Antibody Fv variants against Burkholderia flagellar protein FliT

Target, FliT (residues written without a prefix): MHDGEQINHKREAIDRVWNLTKAIKAAGANRDWPEAARLVAERSPLLLAISAPQSAPEWDILRAIYDADQSIMRDAQAAQSELRQTYHGAINAVRNTEQYQRIAQS

Starting Fv (heavy chain H:, light chain L:, each numbered sequentially): VH: EVQLVESGAEVKKPGSSVKVSCKASGYTFSFDAIHWVRQAPGQGLEWMGGIWPDLDTKYYAQKFQGRVTITADESTSTAYMELSSLRSEDTAVYYCARNNLRESNAMDVWGQGTTVTVSS VL: QSALTQPASVSGSLGQSVTISCTGTSSDVRKNFEVSWYQQHPGKAPNLMIYETTRASGVSNRFSGSKSGNTASLTISGLQAEDEADYYCSSYASNSRYVFGGGTKLTVL

Predicted starting complex, target first:
Amino acid sequence: MHDGEQINHKREAIDRVWNLTKAIKAAGANRDWPEAARLVAERSPLLLAISAPQSAPEWDILRAIYDADQSIMRDAQAAQSELRQTYHGAINAVRNTEQYQRIAQS
Amino acid sequence: EVQLVESGAEVKKPGSSVKVSCKASGYTFSFDAIHWVRQAPGQGLEWMGGIWPDLDTKYYAQKFQGRVTITADESTSTAYMELSSLRSEDTAVYYCARNNLRESNAMDVWGQGTTVTVSS
Amino acid sequence: QSALTQPASVSGSLGQSVTISCTGTSSDVRKNFEVSWYQQHPGKAPNLMIYETTRASGVSNRFSGSKSGNTASLTISGLQAEDEADYYCSSYASNSRYVFGGGTKLTVL
Repeated sequence: MHDGEQINHKREAIDRVWNLTKAIKAAGANRDWPEAARLVAERSPLLLAISAPQSAPEWDILRAIYDADQSIMRDAQAAQSELRQTYHGAINAVRNTEQYQRIAQS
Repeated sequence: EVQLVESGAEVKKPGSSVKVSCKASGYTFSFDAIHWVRQAPGQGLEWMGGIWPDLDTKYYAQKFQGRVTITADESTSTAYMELSSLRSEDTAVYYCARNNLRESNAMDVWGQGTTVTVSS
Repeated sequence: QSALTQPASVSGSLGQSVTISCTGTSSDVRKNFEVSWYQQHPGKAPNLMIYETTRASGVSNRFSGSKSGNTASLTISGLQAEDEADYYCSSYASNSRYVFGGGTKLTVL
């Protein structure tokens, strides 16, 4: 009978995915988005290899991971929006300067 | 040996807040969830919410949404529950409890309970 | 939202068996009705007795759990005076919530 072995392997796989998720969250909290993305790429095949949840504990674990990912995604999107707002301000300032200089030359 | 030790009893006035702590010993926060369950005098058990400290993900019973805040500090292995806008019906014993979701959704370790009395 | 229904009280004589039922009212969230049982003596914290059909560590084999459909049952055989307590069932509900039954007071006659 190999049921105990399969349960242990699935628990080990879930543990690995859990620890990577914690690392992704820590990288996001430090605003290290390149590292967060690298860790997501490392976690992705492990998460896909986990079989469908068959018990309430497994559903709870996967739900906790999903909710953590949603929180990390919101933080990443907010950081990207801040960068976009700064970029638009800089571009408009450059445009106004160019337009002024063209008028002055004409 | 795994233990959960809660902070001491509190007497509060209506409209105030209370923050109960729950310190884990015998393990560090890892993979476990911490839940908060209260029991009014002569009443049954009522689940309030829970937290996964590792991931800082939180779930609240709808009844307490907006009034309860659950947090955790991994460095001290301590979870917290704060209940705001207290009313007399919030008088209860507040328990923290752990589950190890590698095994089950059951709450296998309980704190001793914190009595919170709300009186005018 | 799910609710768990328990009888308010049950009683039995020393040495007899009693069964406490726990019936789910909204079990469509999963195929398996998974229930845990807790014992609570007056002034004490709840203590886990059964999760699913498995006894928690240190729990007497006089305690057993079973389920059929949306009903879980806790059976206590060979009743002893120390079994007089409140008993709660609990289940995982949808949206990562937990629910408790209303509790059953067991009186040992």

Nothing here was measured; all structures and outcomes were computed predictions.

1. The first variant had valine in place of H:Phe31 and alanine in place of H:Thr57. The phenylalanine had rested on the target's Ile14, Trp18 and Ile61, and the threonine on Asp67 and Ala68. Predicted affinity fell, and the starting design remained the parent. The variant could not be placed reliably on FliT. Both side chains were smaller, so lost packing at either site was a plausible cause.

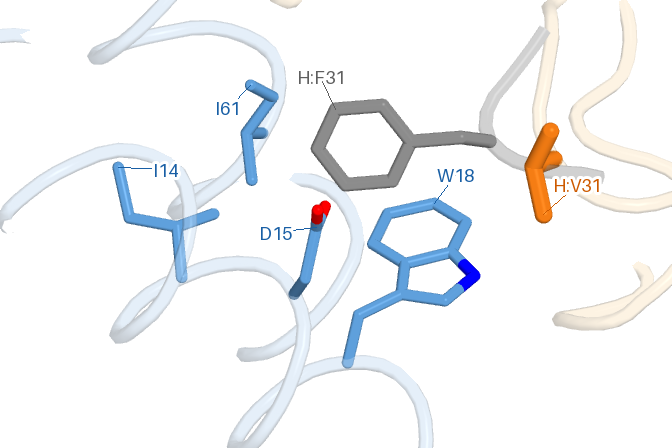
Valine (orange) in place of H:Phe31 (gray), overlaid on the parent's pose, with target Ile14, Asp15, Trp18 and Ile61 in blue. These views use one predicted model apiece and draw its polar contacts as dashes; the text counts only contacts that most of the models share.

2. Asparagine went in place of H:Ser104, which had only grazed Pro57. The variant roughly matched the parent in the predictions and was not kept. Asparagine grazed the same proline, suggesting a peripheral position, and H:Phe31 lost its contact with Ile61 at no evident cost.

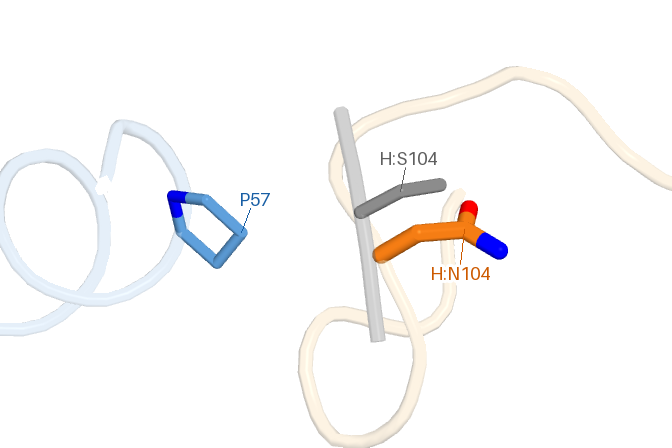
Asparagine in place of H:Ser104, beside target Pro57.

3. This variant had tryptophan in place of H:Thr57, which had lain against Asp67 and Ala68, and aspartate in place of L:Glu34, which had hydrogen-bonded to the Ala56 backbone. The modelled interaction lost strength, and the parent stayed. No dependable pose emerged. The indole may have been too bulky, or the aspartate too short to reach the backbone.

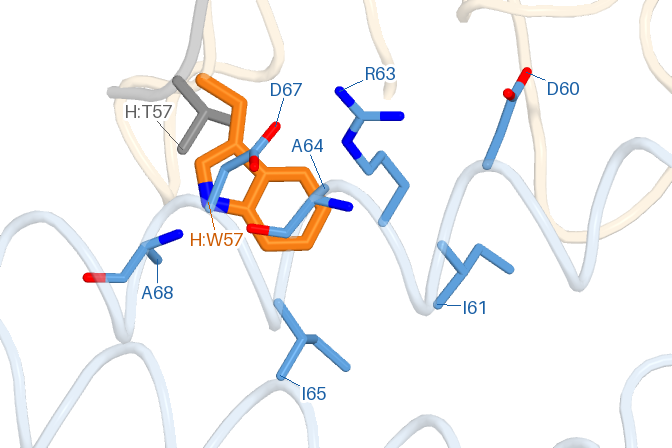
Tryptophan in place of H:Thr57, overlaid on the parent's pose near target Ala64, Asp67 and Ala68.

4. Histidine went in place of both H:Tyr59 and H:Arg102. The tyrosine had touched Arg63 and hydrogen-bonded to Asp67; the arginine had made a salt bridge with Asp15 and a backbone hydrogen bond to Arg11. The pair was expected to weaken binding and was dropped. The binding geometry was uncertain, but histidine, shorter and mostly uncharged, was probably a poorer partner for either aspartate.

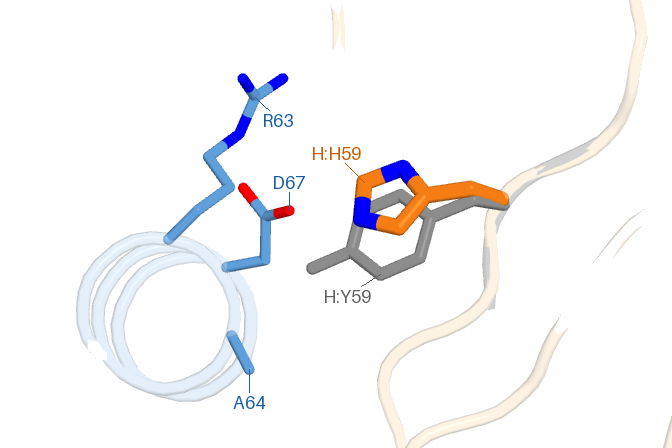
Histidine in place of H:Tyr59, overlaid on the parent's pose near target Arg63, Ala64 and Asp67.

5. Tyrosine went in place of H:Phe31, which had contacted Ile14, Trp18 and Ile61, and threonine in place of H:Ser104, at the edge of Pro57. Together they had little effect on predicted binding, and neither was kept. H:Tyr31 retained only Trp18, and H:Thr104 made no lasting contact. An aromatic ring against Trp18 may have been what mattered most at H:31.

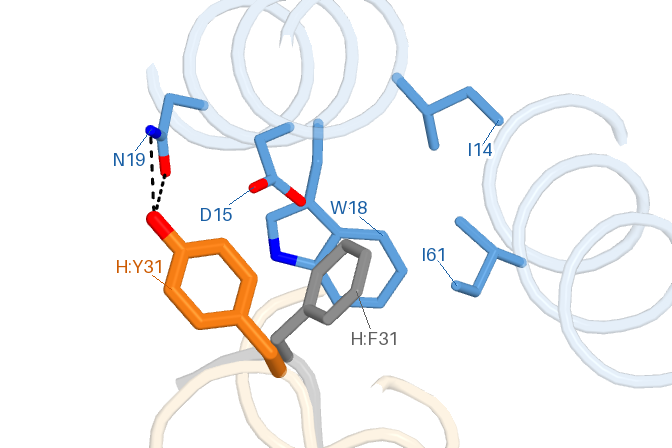
Tyrosine in place of H:Phe31, with target Ile14, Trp18 and Ile61.

6. Arginine went in place of L:Tyr92, which had packed against Ala56 and Asp60 and hydrogen-bonded to the latter. Predicted affinity rose, and this variant became the parent. Arginine kept both packing contacts and formed a salt bridge with Asp60, while L:Asn95 gained a hydrogen bond to Arg63. Giving the target's carboxylate a positively charged partner likely explained the gain.

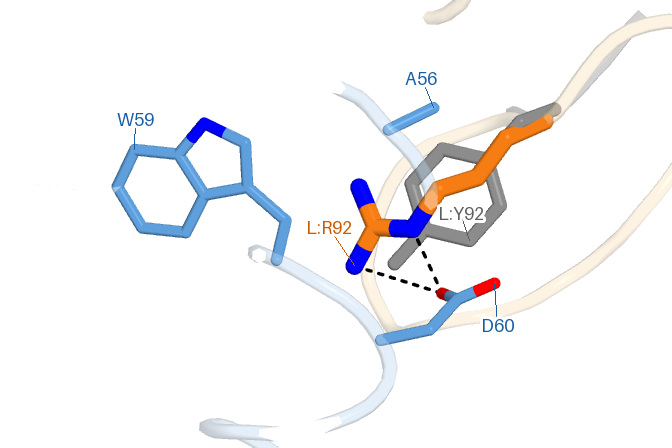
Arginine in place of L:Tyr92, with target Ala56, Trp59 and Asp60.

7. Threonine went in place of H:Asp54, which had lain against Trp18 and Lys22, with a hydrogen bond to the first and a salt bridge to the second. The variant's computed standing was about level with the parent's, so aspartate stayed. Threonine preserved only the hydrogen bond, and L:Tyr98 gained packing against Asp60. The Lys22 salt bridge therefore seemed to contribute little.

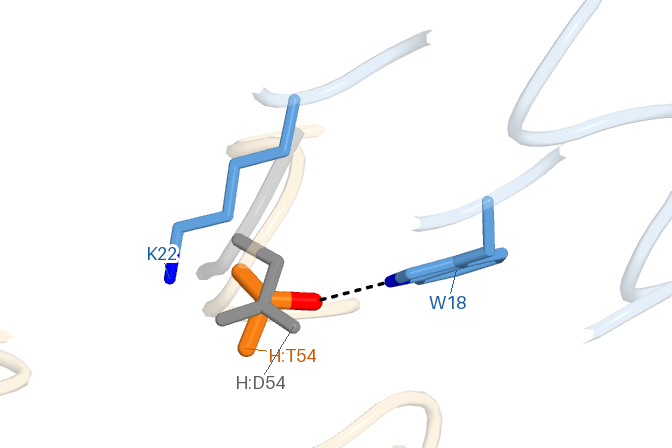
Threonine in place of H:Asp54, with target Trp18 and Lys22.

8. This variant had tyrosine in place of H:Phe29, which had no persistent target contact, and tryptophan in place of L:Tyr98, which had hydrogen-bonded to Asp60. The modelled interaction gained greatly in strength, and both substitutions were carried forward. The contacts did not explain why. H:Tyr29 still had no stable contact, L:Trp98 only brushed Asp60, and the links from H:Trp52 to Asp60 and H:Leu55 to Ile65 disappeared, as did the backbone hydrogen bond between H:Arg102 and Arg11. Neither substitution could be credited alone.

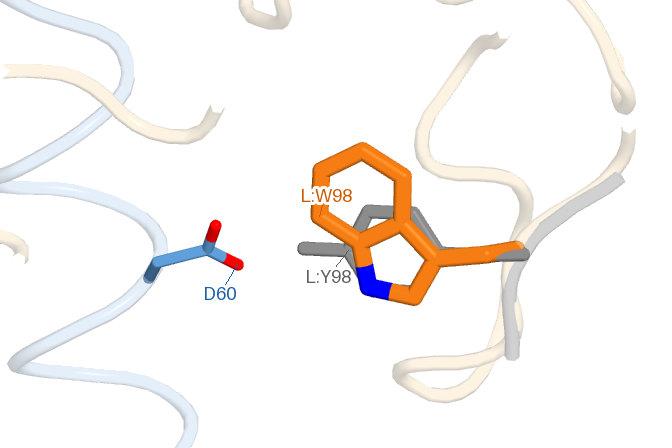
Tryptophan in place of L:Tyr98 near target Asp60, with the earlier binder overlaid on the variant's pose.

9. Tyrosine went in place of H:Arg102, which had paired with Asp15 and lain against the like-charged Arg11, and glutamate in place of L:Asn95, which had hydrogen-bonded to Arg63. Binding was expected to weaken sharply, and the parent was retained. No trustworthy pose was obtained. Removing the positive charge beside Asp15 was a possible cause, as in variant 4, though neither variant isolated it.

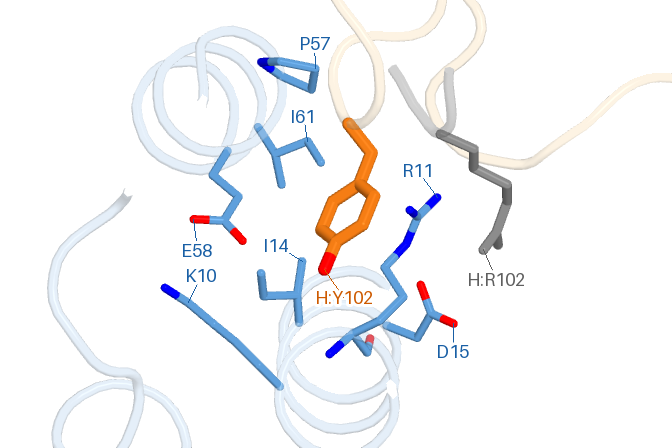
Tyrosine in place of H:Arg102, overlaid on the parent's pose near target Arg11, Asp15 and Ile61.

10. Valine went in place of both H:Phe31, which had touched Ile14, Asp15, Trp18 and Ile61, and L:Asn95, the hydrogen-bond partner of Arg63. Introduced together, they severely impaired predicted binding and were discarded. H:Val31 reached only Trp18, and L:Val95 touched Arg63 without a hydrogen bond. Added packing by H:Trp52, H:Leu55 and H:Thr57 did not compensate. Alongside variants 1 and 5, this suggested a need for a ring at H:31, although that position was never changed alone.

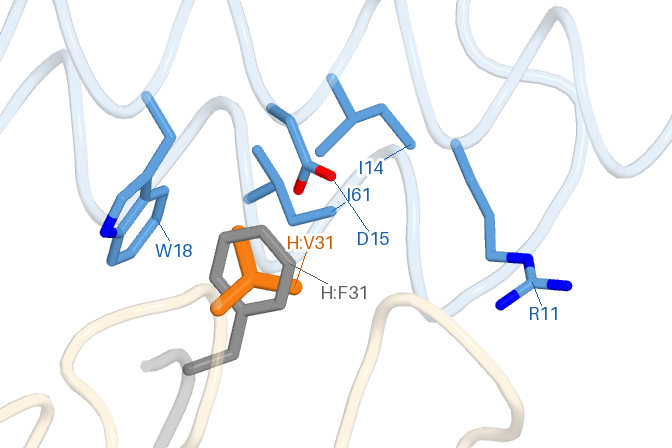
Valine in place of H:Phe31, with target Ile14, Asp15, Trp18 and Ile61.

11. Aspartate went in place of L:Arg92, which had formed a salt bridge with Asp60 while lying near Arg63. Computed affinity moved downward, so arginine stayed. The new carboxylate sat close to Asp60, and H:Leu101 lost contact with that residue, although H:Trp52 and H:Leu55 gained packing. Turning attraction into repulsion was the likely cause, consistent with variant 6.

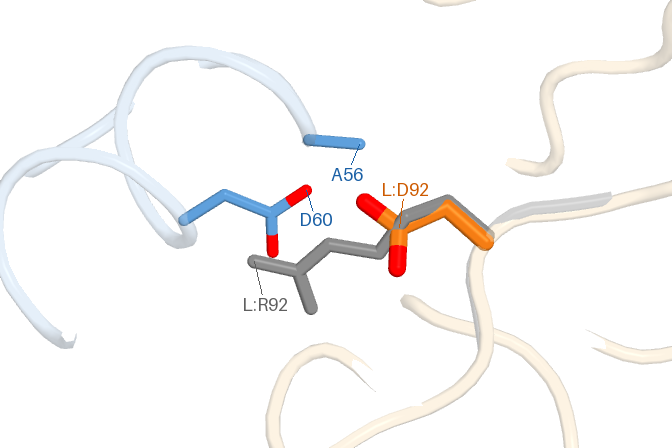
Aspartate in place of L:Arg92 near target Ala56 and Asp60, with the parent overlaid on the variant's pose.

12. This variant had lysine in place of H:Tyr59, which had packed against and hydrogen-bonded to Asp67, and serine in place of L:Asn32, which had leaned on the target's Trp59. It fell far short of the parent in the predictions and was set aside. Lysine formed a salt bridge with Asp67, serine had no regular contact, and H:Leu55 and H:Thr57 gained packing. The new charge pair apparently could not offset losing the tyrosine ring, the Trp59 contact, or both.

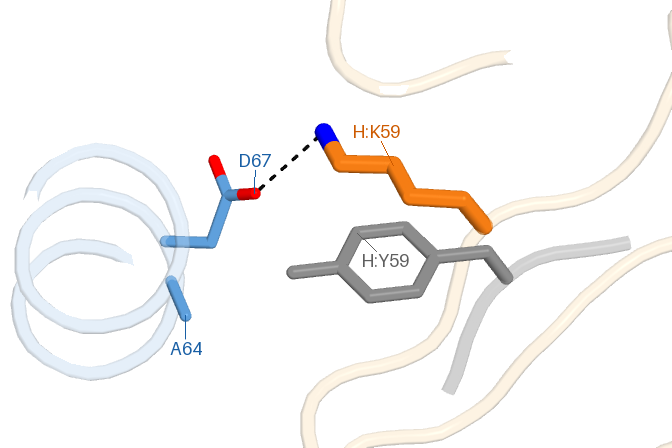
Lysine in place of H:Tyr59, with target Ala64 and Asp67.

13. Arginine went in place of L:Asn32, which had touched Trp59, and phenylalanine in place of L:Arg92, the salt-bridge partner of Asp60. The modelled interaction lost much of its strength, and the parent stood. L:Arg32 met Ser55 and Trp59 and hydrogen-bonded to the Gln54 backbone. L:Phe92 merely rested on Asp60, and L:Asn95 lost its bond to Arg63. The missing salt bridge probably contributed, but the drop exceeded that in variant 11, so L:Arg32 may also have been costly despite its added contacts.

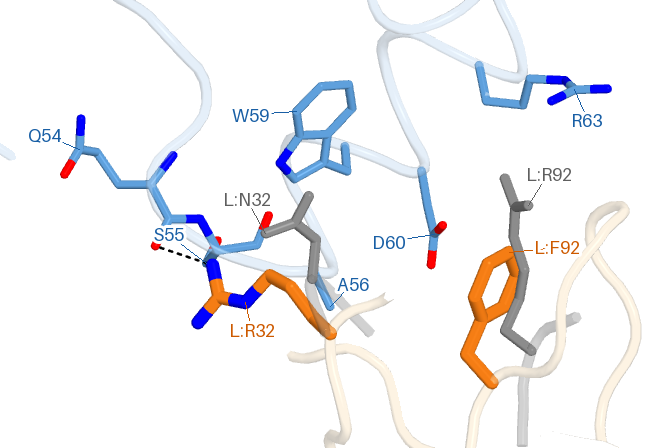
Arginine in place of L:Asn32 and phenylalanine in place of L:Arg92, with target Gln54, Ser55, Trp59 and Asp60.

14. Threonine went in place of H:Asp54, which had engaged Trp18 and Lys22, and tryptophan in place of H:Tyr59, the partner of Asp67. The expectation was much weaker binding, and neither was kept. The complex could not be modelled with confidence. Because the threonine alone had been neutral in an earlier parent, the tryptophan was the likelier cause, perhaps through its bulk or its lack of a hydroxyl.

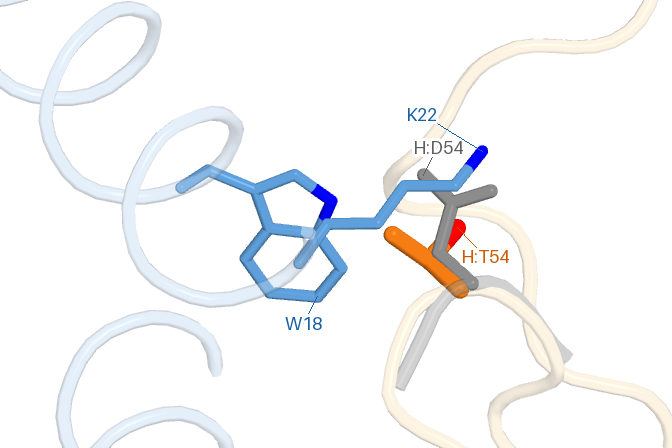
Threonine in place of H:Asp54, overlaid on the parent's pose near target Trp18 and Lys22.

15. Valine went in place of both H:Trp52, which had contacted Trp18 and Ala64, and H:Thr57, which had contacted Ala68. Introduced together, they improved predicted binding and were carried forward. H:Val52 kept Trp18, and H:Val57 reached both Asp67 and Ala68. H:Leu101 exchanged Pro57 and Ile61 for Trp18, H:Arg102 picked up Ile61, and L:Asn95 lost its bond to Arg63. Removing the indole may have let the loops resettle around Trp18, or valine may have fitted better at H:57; the effects were not separated.

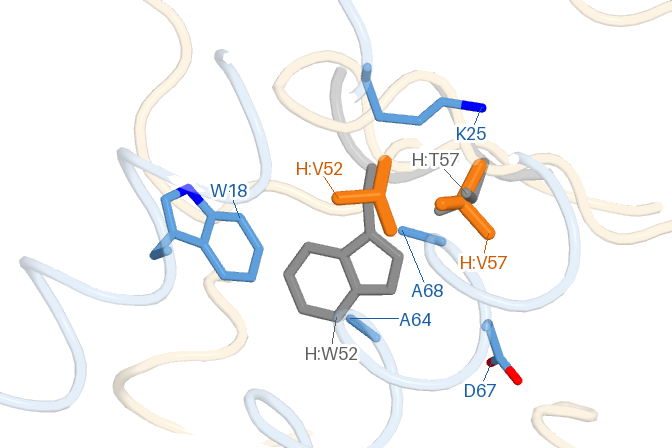
Valine in place of H:Trp52 and H:Thr57, with target Trp18, Ala64, Asp67 and Ala68.

16. Tyrosine went in place of H:Leu55, which had nestled among Trp18, Thr21, Lys22, Ala64, Ile65 and Ala68, and leucine in place of L:Phe33, which had rested on Trp59. Predicted affinity dropped steeply, and the parent stayed. Without a reliable pose the cause remained uncertain: tyrosine may have overfilled the leucine's site, or Trp59 may have lost a useful aromatic partner.

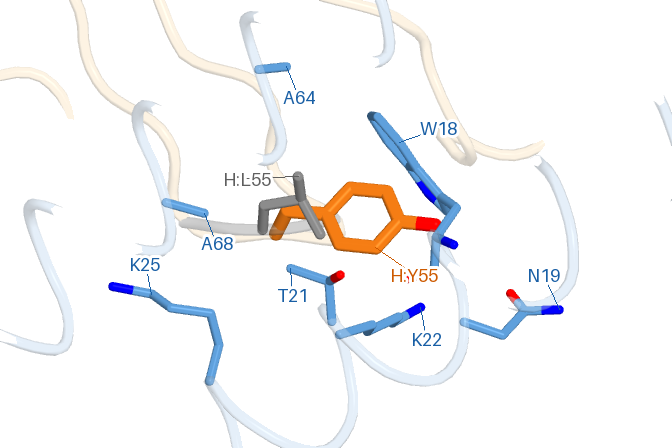
Tyrosine in place of H:Leu55, overlaid on the parent's pose near target Trp18, Thr21, Lys22, Ala64 and Ala68.

The best design overall was variant 15, predicted to bind far better than the start and modelled with a confident interface. It carried the substitutions to H:Tyr29, H:Val52, H:Val57, L:Arg92 and L:Trp98.

Final Fv: VH: EVQLVESGAEVKKPGSSVKVSCKASGYTYSFDAIHWVRQAPGQGLEWMGGIVPDLDVKYYAQKFQGRVTITADESTSTAYMELSSLRSEDTAVYYCARNNLRESNAMDVWGQGTTVTVSS VL: QSALTQPASVSGSLGQSVTISCTGTSSDVRKNFEVSWYQQHPGKAPNLMIYETTRASGVSNRFSGSKSGNTASLTISGLQAEDEADYYCSSRASNSRWVFGGGTKLTVL

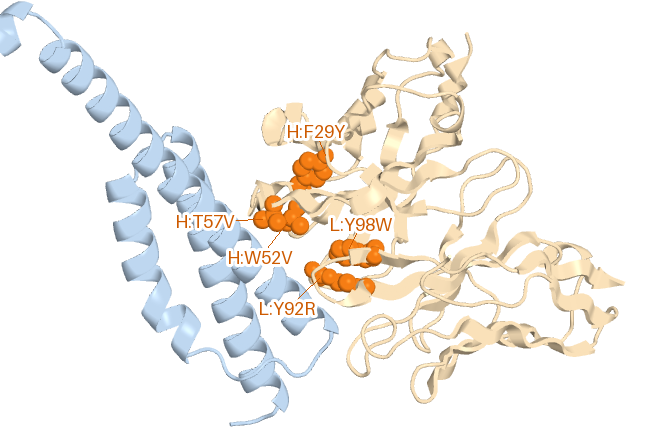
The final complex, with FliT in pale blue, the Fv in pale orange and side chains that differ from the start as orange spheres.

Against FliT, the predictions favored hydrophobic cover for the helical surface around Trp18. In the best design this came from an aromatic ring at H:31, leucines at H:55 and H:101, and compact valines at H:52 and H:57, the last reaching Asp67 and Ala68. L:Phe33 covered the target's Trp59. The valines were favored as a pair, as were H:Tyr29 and L:Trp98, whose large joint benefit had no clear basis in the contacts.

The predictions also favored a suitable partner for each of the site's aspartates. Arginine at L:92 opposite Asp60 had the firmest support, from single substitutions. Arginine at H:102 for Asp15 and tyrosine at H:59 for Asp67 were supported only by paired changes, while H:54 and H:104 tolerated the small polar replacements tried.

The clearest thing to avoid was a negative charge at L:92. With less certainty, the predictions also disfavored shrinking H:31, placing bulky rings at H:55 or H:57, replacing H:Tyr59 or H:Arg102, and disturbing the light-chain residues beside Trp59.